Client: The target is a NIPSNAP domain-containing protein from Actinomycetes.

Its sequence is: MIYELREYTVIPGRMPELVKRFNEYTLRLFKKHDIDCVFCTLTAIGENSHNELIYVVRFESSADRDEKWTTFVADPEWVEALELSEKAAGGPLVSSIRNRILSSAAFE

The starting nanobody is: QLQLVESGGGLVQAGGSLRLSCTASGSTDAMGWFRQGPGKEREFVAYIWVKSGTIYYADSVKGRFTISRDNAKNTLYLQMNSLKSEDTAVYYCAARKLRSGYFMVWGKGTRVTVSS

Computed backbone of the complex, before any changes:
Amino acid sequence: MIYELREYTVIPGRMPELVKRFNEYTLRLFKKHDIDCVFCTLTAIGENSHNELIYVVRFESSADRDEKWTTFVADPEWVEALELSEKAAGGPLVSSIRNRILSSAAFE
Amino acid sequence: QLQLVESGGGLVQAGGSLRLSCTASGSTDAMGWFRQGPGKEREFVAYIWVKSGTIYYADSVKGRFTISRDNAKNTLYLQMNSLKSEDTAVYYCAARKLRSGYFMVWGKGTRVTVSS
Repeated sequence: MIYELREYTVIPGRMPELVKRFNEYTLRLFKKHDIDCVFCTLTAIGENSHNELIYVVRFESSADRDEKWTTFVADPEWVEALELSEKAAGGPLVSSIRNRILSSAAFE
Repeated sequence: QLQLVESGGGLVQAGGSLRLSCTASGSTDAMGWFRQGPGKEREFVAYIWVKSGTIYYADSVKGRFTISRDNAKNTLYLQMNSLKSEDTAVYYCAARKLRSGYFMVWGKGTRVTVSS
């Protein structure tokens, strides 16, 4: 099992549209493509607290991750979600994405 | 690895014009310009989807700035007219490649200074 932490830096004023896209498209499309979303949260306190969305997804392996992201990003429904959300907001919702690929360990 | 090379920044008088260029080392799905003024957060300026040609502008630059792209050269342009002191910033080229997990690649930036 591997995990991917993804941190979206949201363009000011566009968080409501990003949350809407997640609720209407992103989380459902994760299920459609067998991408296990462990949690999806907004940063409440800390650096970028007003403009940061954080989520973690889980994959069986690096190969599983590559295959699933490939099918997800090619899905016409996902392309439509990007286009509709950006049309509603007047441009991109996110200015940057940071990610880390994480492994498990035996923690007590 | 996708790389972005920017050029065209400089010093210009208020009311003047400047044209920024950004060449991508490979194919992209979308490209755009962001800027960061002194003591400010990086902000959206202009954006284009490569295949559809759909264009977006920030309200602060509509009517003054024009984004365009030369598809054969993988080069993005920003024509900036009627420049104001508030346009002073480091301008960053950005590109999106959906295949690589929905992330943006950034250029190193080019400085634009608008003097009164």

Consultant: Every structure and binding outcome here is a computed prediction, with no measurement behind it.

Client: R96L in the binder would impair recognition of the target. True?

Consultant: Not true; predicted recognition stays about steady, and the starting design remains the incumbent, the best so far. The binder's Arg96 forms a salt bridge with target Glu86, while leucine finds no lasting contact. Elsewhere, binder Met104 gains packing against target Ile97, and binder Trp49 loses it against target Leu82. The salt bridge appears dispensable.

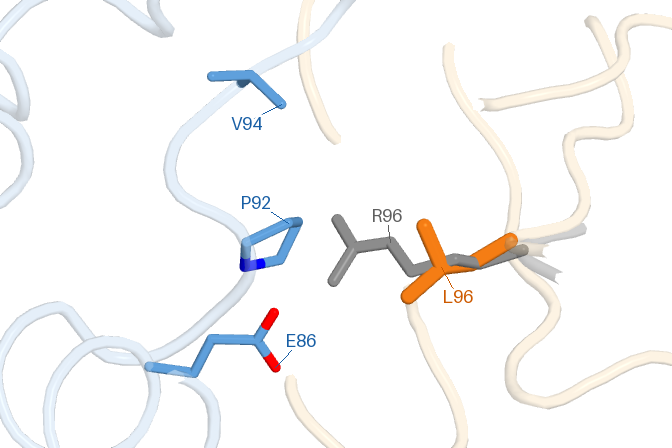
R96L near target Glu86, Pro92 and Val94, with the old side chain gray, the new one orange and target residues blue. The close-ups each come from a single predicted structure, whose polar contacts are dashed; the text goes by what most predictions agree on, which may be fewer bonds.

Client: Does Y56R reduce the binder's affinity for the target?

Consultant: Yes, predicted affinity decreases. The binder's Tyr56 lies against target Glu86, Lys87, Gly90 and Gly91 and hydrogen-bonds to the Lys87 backbone. With arginine, no reliable binding arrangement emerges. Glycines leave the backbone exposed, and a flat ring probably covers it better than a flexible, charged chain.

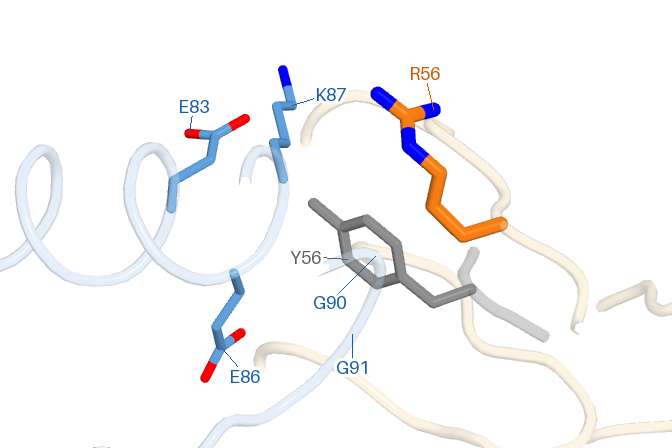
Y56R beside target Glu86, Lys87, Gly90 and Gly91.

Client: Is binding preserved in the Y56S variant?

Consultant: No, it's predicted to be reduced, and the binder's placement becomes uncertain. Serine keeps a hydroxyl, but is presumably too short to reach the target's Lys87 backbone or replace the ring's packing.

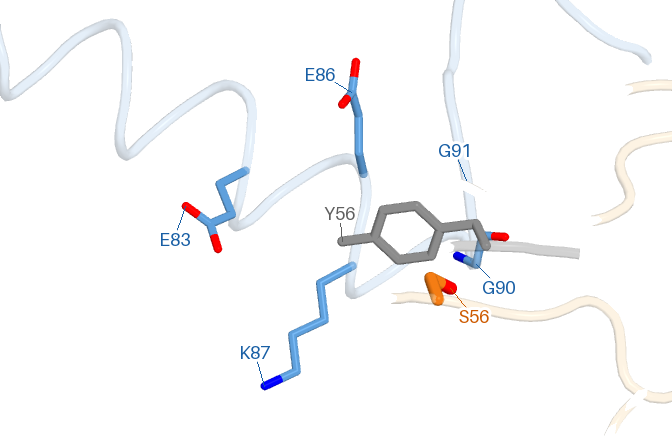
Y56S with target Glu86, Lys87, Gly90 and Gly91.

Client: Would R96F, G101K, Y102P and F103M together help or hurt the interaction?

Consultant: Hurt, by prediction. In the incumbent, Arg96 pairs with target Glu86, the Gly101 backbone hydrogen-bonds to target Arg6, and Tyr102 and Phe103 only graze the target around Ile97. The variant gives no dependable complex. Lysine might repel Arg6, or proline might distort the loop, but no single change can be blamed.

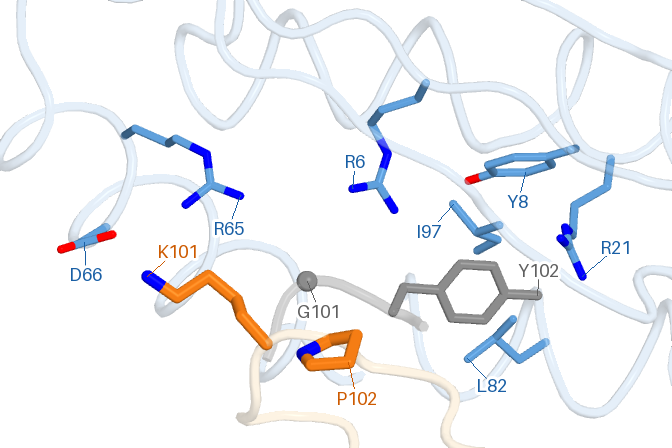
Y102P and G101K laid onto the incumbent's pose, near target Arg6, Tyr8, Arg65 and Ile97.

Client: R96M would impair recognition. True?

Consultant: True, modelled recognition is impaired. Methionine cannot form the salt bridge to target Glu86, and the binder has no clear placement. Yet leucine gives up the same bridge at no evident cost, so the contacts don't explain this result.

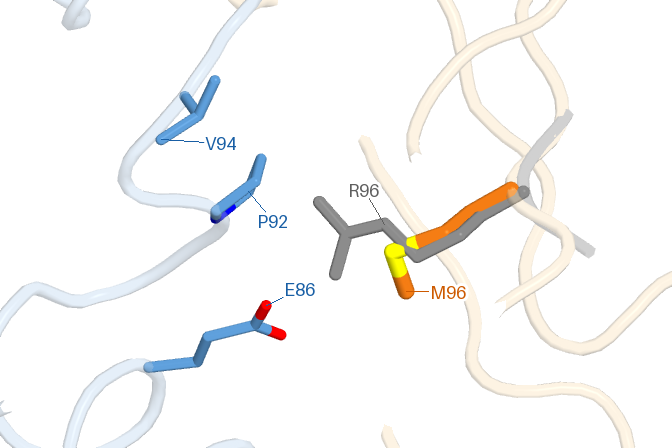
R96M laid onto the incumbent's pose, with target Glu86, Pro92 and Val94.

Client: Does R96I reduce affinity?

Consultant: Yes, computed affinity decreases. The charge that pairs with target Glu86 is gone again, and no trustworthy complex emerges. Isoleucine branches closer to the backbone than leucine, so shape may matter at this position, though that is only an inference.

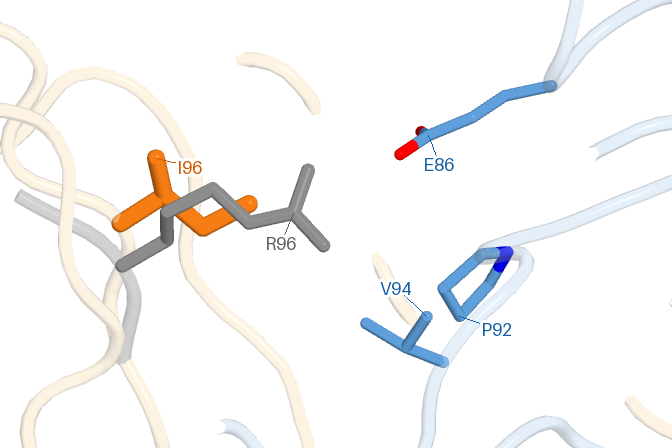
R96I beside target Glu86, Pro92 and Val94.

Client: Is binding preserved with Y56K?

Consultant: No, it's expected to weaken, with no convincing binding mode. Like arginine, lysine could in principle pair with target Glu86, but positive charge seems a poor substitute for tyrosine's broad face and its hydrogen bond.

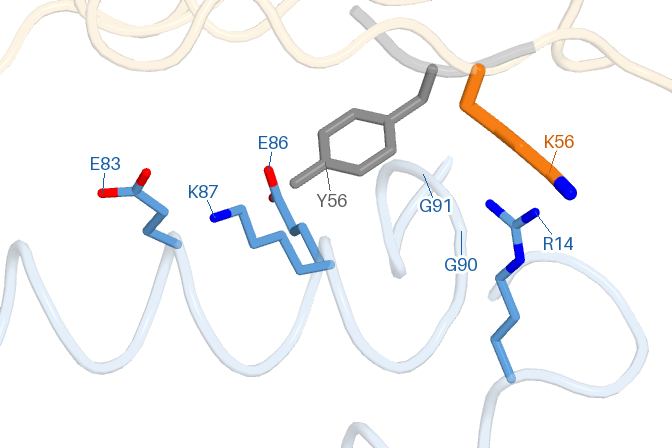
Y56K among target Glu83, Glu86, Lys87, Gly90 and Gly91.

Client: Would G101Q help or hurt?

Consultant: Help, the predictions say, and this design becomes the incumbent. Binder Gln101 keeps glycine's backbone hydrogen bond to target Arg6. It also hydrogen-bonds to Arg65 and rests against Trp69, both in a helical part of the target. These additions apparently outweigh the packing lost between binder Phe44 and target Gly91, and between binder Leu98 and target Leu82.

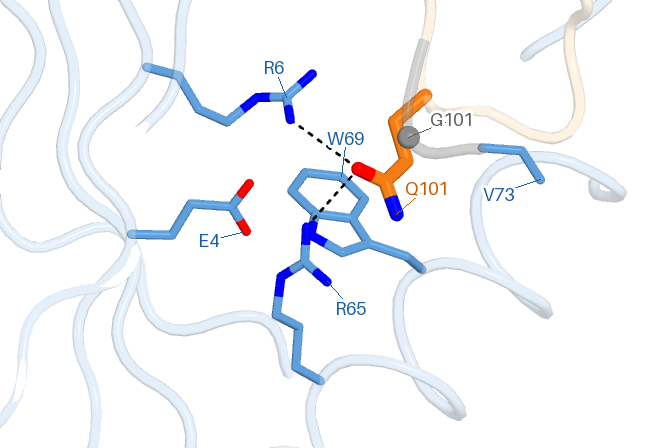
G101Q with target Arg6, Arg65 and Trp69.

Client: Adding Y47F would impair recognition. True?

Consultant: Not true; predicted recognition improves, so the incumbent now carries G101Q and Y47F. Both rings sit against Pro92 in a target loop, a common pairing of aromatic face and proline. The contacts don't show why removing the hydroxyl helps.

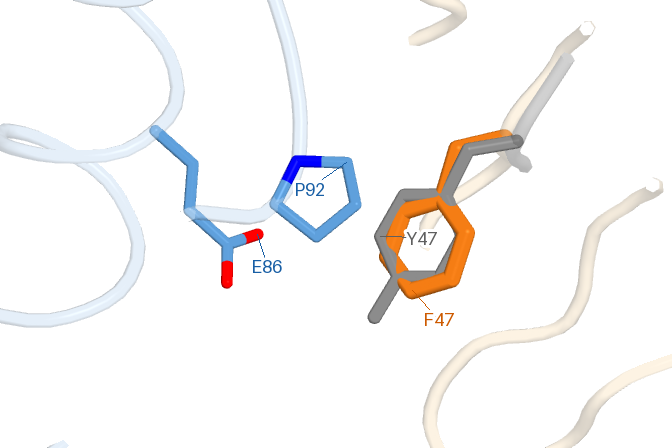
Y47F beside target Pro92 and Glu86.

Client: Does combining K97R, Q101G, Y102G and F103N reduce affinity?

Consultant: Yes, modelled affinity decreases. Binder Gly101 keeps the backbone bond to target Arg6 but loses glutamine's contacts with Arg65 and Trp69. The incumbent's Tyr102 hydrogen-bonds to target Trp78 and packs against it and Leu82, whereas glycine merely brushes Ile97. Binder Asn103 retains target Ile97 but loses Asn99, and position 97 of the binder makes no stable contact either way. The lost side chains plausibly account for the decline, though their shares can't be separated.

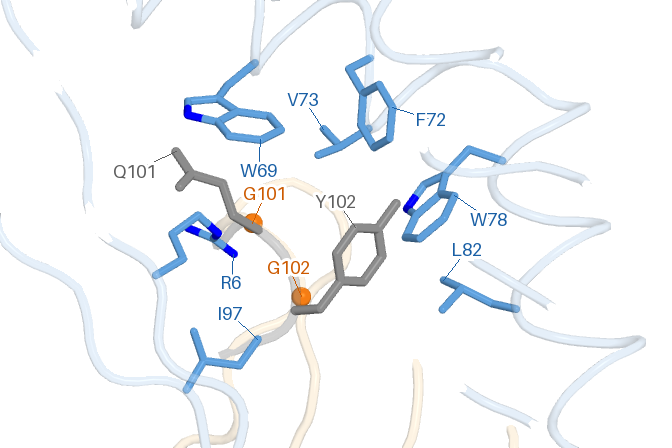
Q101G and Y102G near target Arg6, Trp69, Trp78, Leu82 and Ile97.

Client: Is binding preserved with Y56T, L98I, R99M and Q101W?

Consultant: No, predicted binding is greatly reduced, and the binder cannot be placed reliably. Its Leu98 and Arg99 only skim the target around Val73, while its Tyr56 and Gln101 both supply packing and hydrogen bonds. Replacing the latter pair is the likelier cause, but this design isolates neither.

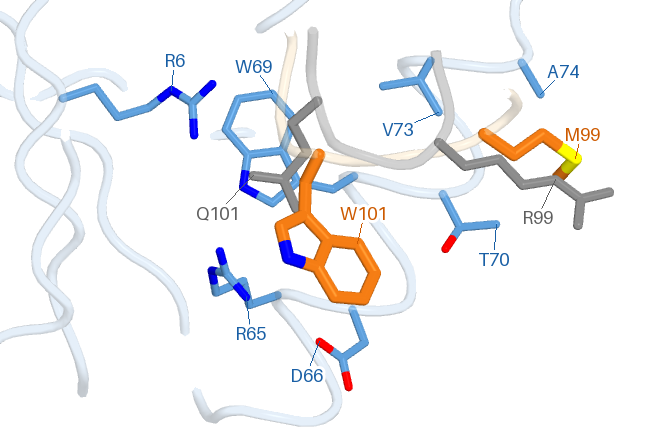
Q101W and R99M near target Arg6, Arg65, Trp69 and Val73.

Client: Would M104R help or hurt?

Consultant: Neither, really, in the predictions, so the incumbent stays. Binder Met104 lightly touches target Val94 and Ser95, and arginine finds no steady partner. The binder shifts: its Glu41 hydrogen-bonds to target Asn51, and its Phe44 and Arg99 meet target Arg14 and Val73, respectively. Meanwhile, its Trp49 loses target Glu86, and its Gln101 loses the backbone bond to target Arg6. Gains and losses seem to cancel.

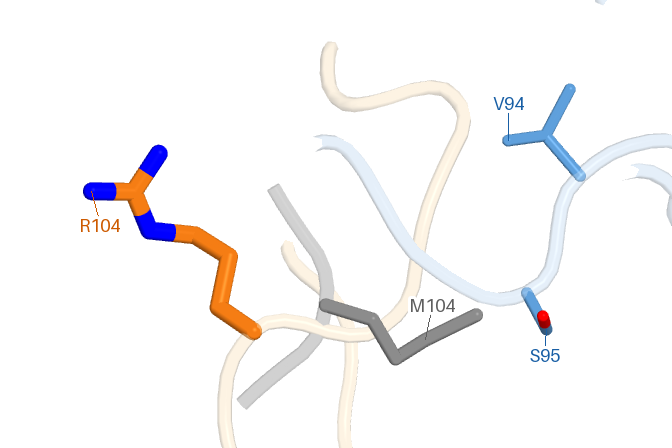
M104R beside target Val94 and Ser95.

Client: F47T would impair recognition. True?

Consultant: True, computed recognition is impaired. Threonine hardly reaches target Pro92, where phenylalanine packs. Binder Tyr56 also loses its packing on target Glu86 and its bond to Lys87, and binder Tyr102 no longer packs against target Trp78. A ring at position 47 may therefore help seat the wider interface.

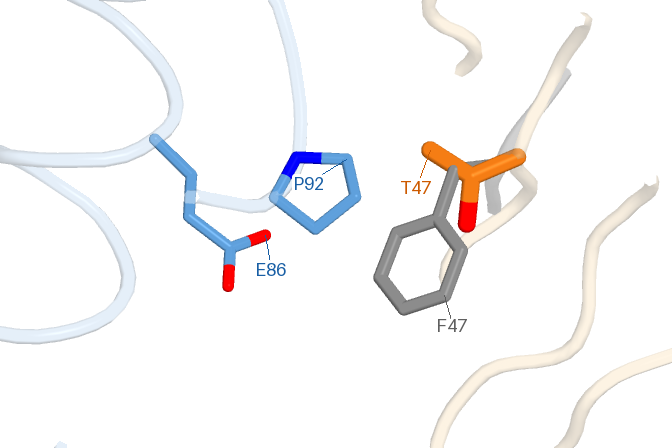
F47T with target Pro92 and Glu86.

Client: Do F47Y, R96L, Y102G and M104R together reduce affinity?

Consultant: No, predicted affinity increases, making this the incumbent. Binder Arg104 now hydrogen-bonds to the backbone of target Val94 and Ser95, which methionine only brushes; arginine is a good donor to exposed carbonyls. Binder Tyr47 stays on target Pro92, binder Phe34 trades target Ile11 for Ser95, and binder Phe103 gains target Arg98. Leu96 gives up the salt bridge to target Glu86, and Gly102 the contacts with target Trp78 and Leu82.

R96L and M104R are each about neutral alone in earlier backgrounds, and the direct comparison at position 47 favors phenylalanine. The benefit thus seems to depend on the combination, although Y102G is never tested alone.

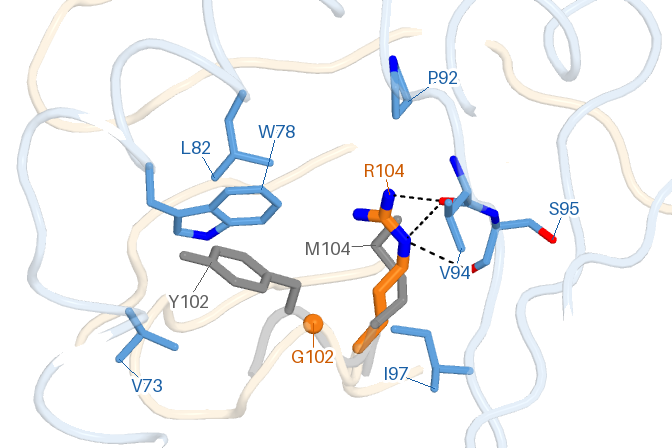
Y102G and M104R with target Trp78, Leu82, Val94, Ser95 and Ile97.

Client: Is binding preserved in the Y56Q variant?

Consultant: No, it's predicted to fall sharply. The binder adopts a different pose, with Gln56 against target Thr70 instead of tyrosine's patch between Glu86 and Gly91. Glutamine can form hydrogen bonds, so this again suggests that the ring matters.

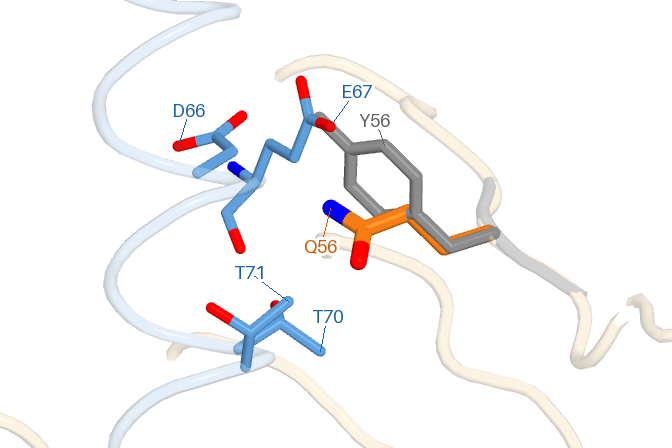
Y56Q with the old binder laid onto the new pose, near target Asp66, Glu67, Thr70 and Thr71.

Client: Would W49N help or hurt?

Consultant: Hurt, and by a large predicted margin. Binder Trp49 both packs against target Glu86 and hydrogen-bonds to it, and with asparagine no credible complex emerges. The small amide probably cannot match the indole's reach or surface.

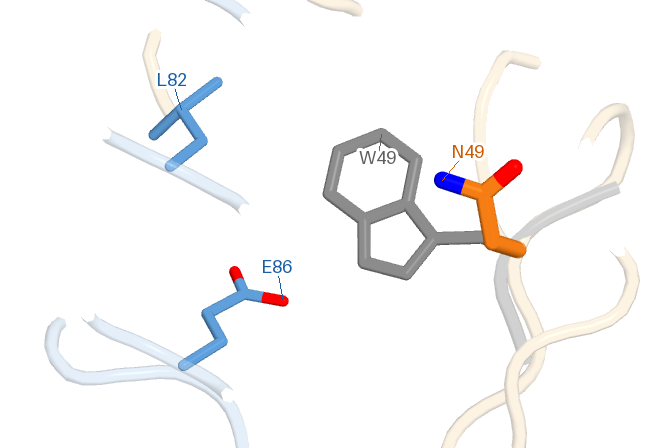
W49N laid onto the incumbent's pose, beside target Leu82 and Glu86.

Client: Which design is best overall?

Consultant: The one carrying R96L, G101Q, Y102G and M104R, with position 47 back to tyrosine. Its predicted binding is far better than the start's, and its interface is modelled with confidence.

Its sequence is: QLQLVESGGGLVQAGGSLRLSCTASGSTDAMGWFRQGPGKEREFVAYIWVKSGTIYYADSVKGRFTISRDNAKNTLYLQMNSLKSEDTAVYYCAALKLRSQGFRVWGKGTRVTVSS

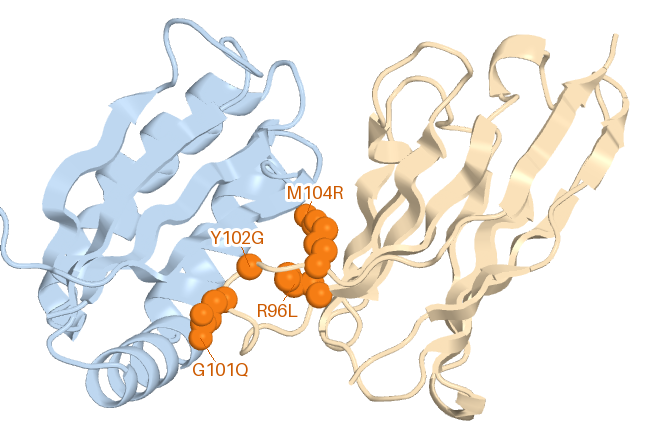
The final complex, with the target pale blue, the binder pale orange and side chains that differ from the start as orange spheres.

Client: What does this target want from a binder?

Consultant: The predictions favor aromatic side chains over the target's stretch from Glu86 to Pro92. The binder's Trp49 covers Glu86, its Tyr56 spans the junction of helix and loop, and its Phe44 and a phenylalanine or tyrosine at 47 meet Pro92.

They also favor glutamine at binder position 101, reaching target Arg6, Arg65 and Trp69. Along the target's stretch from Val94 to Asn99, binder Phe34 and Phe103 provide packing, while Arg104 bonds to the backbone when accompanied by Tyr47, Leu96 and Gly102.

They argue against replacing Tyr56 with small, polar or positively charged side chains, and against trading the rings at 47 or 49 for small polar ones. The salt bridge from position 96 appears optional, but only leucine is tolerated among the replacements tried, with methionine and isoleucine both faring worse.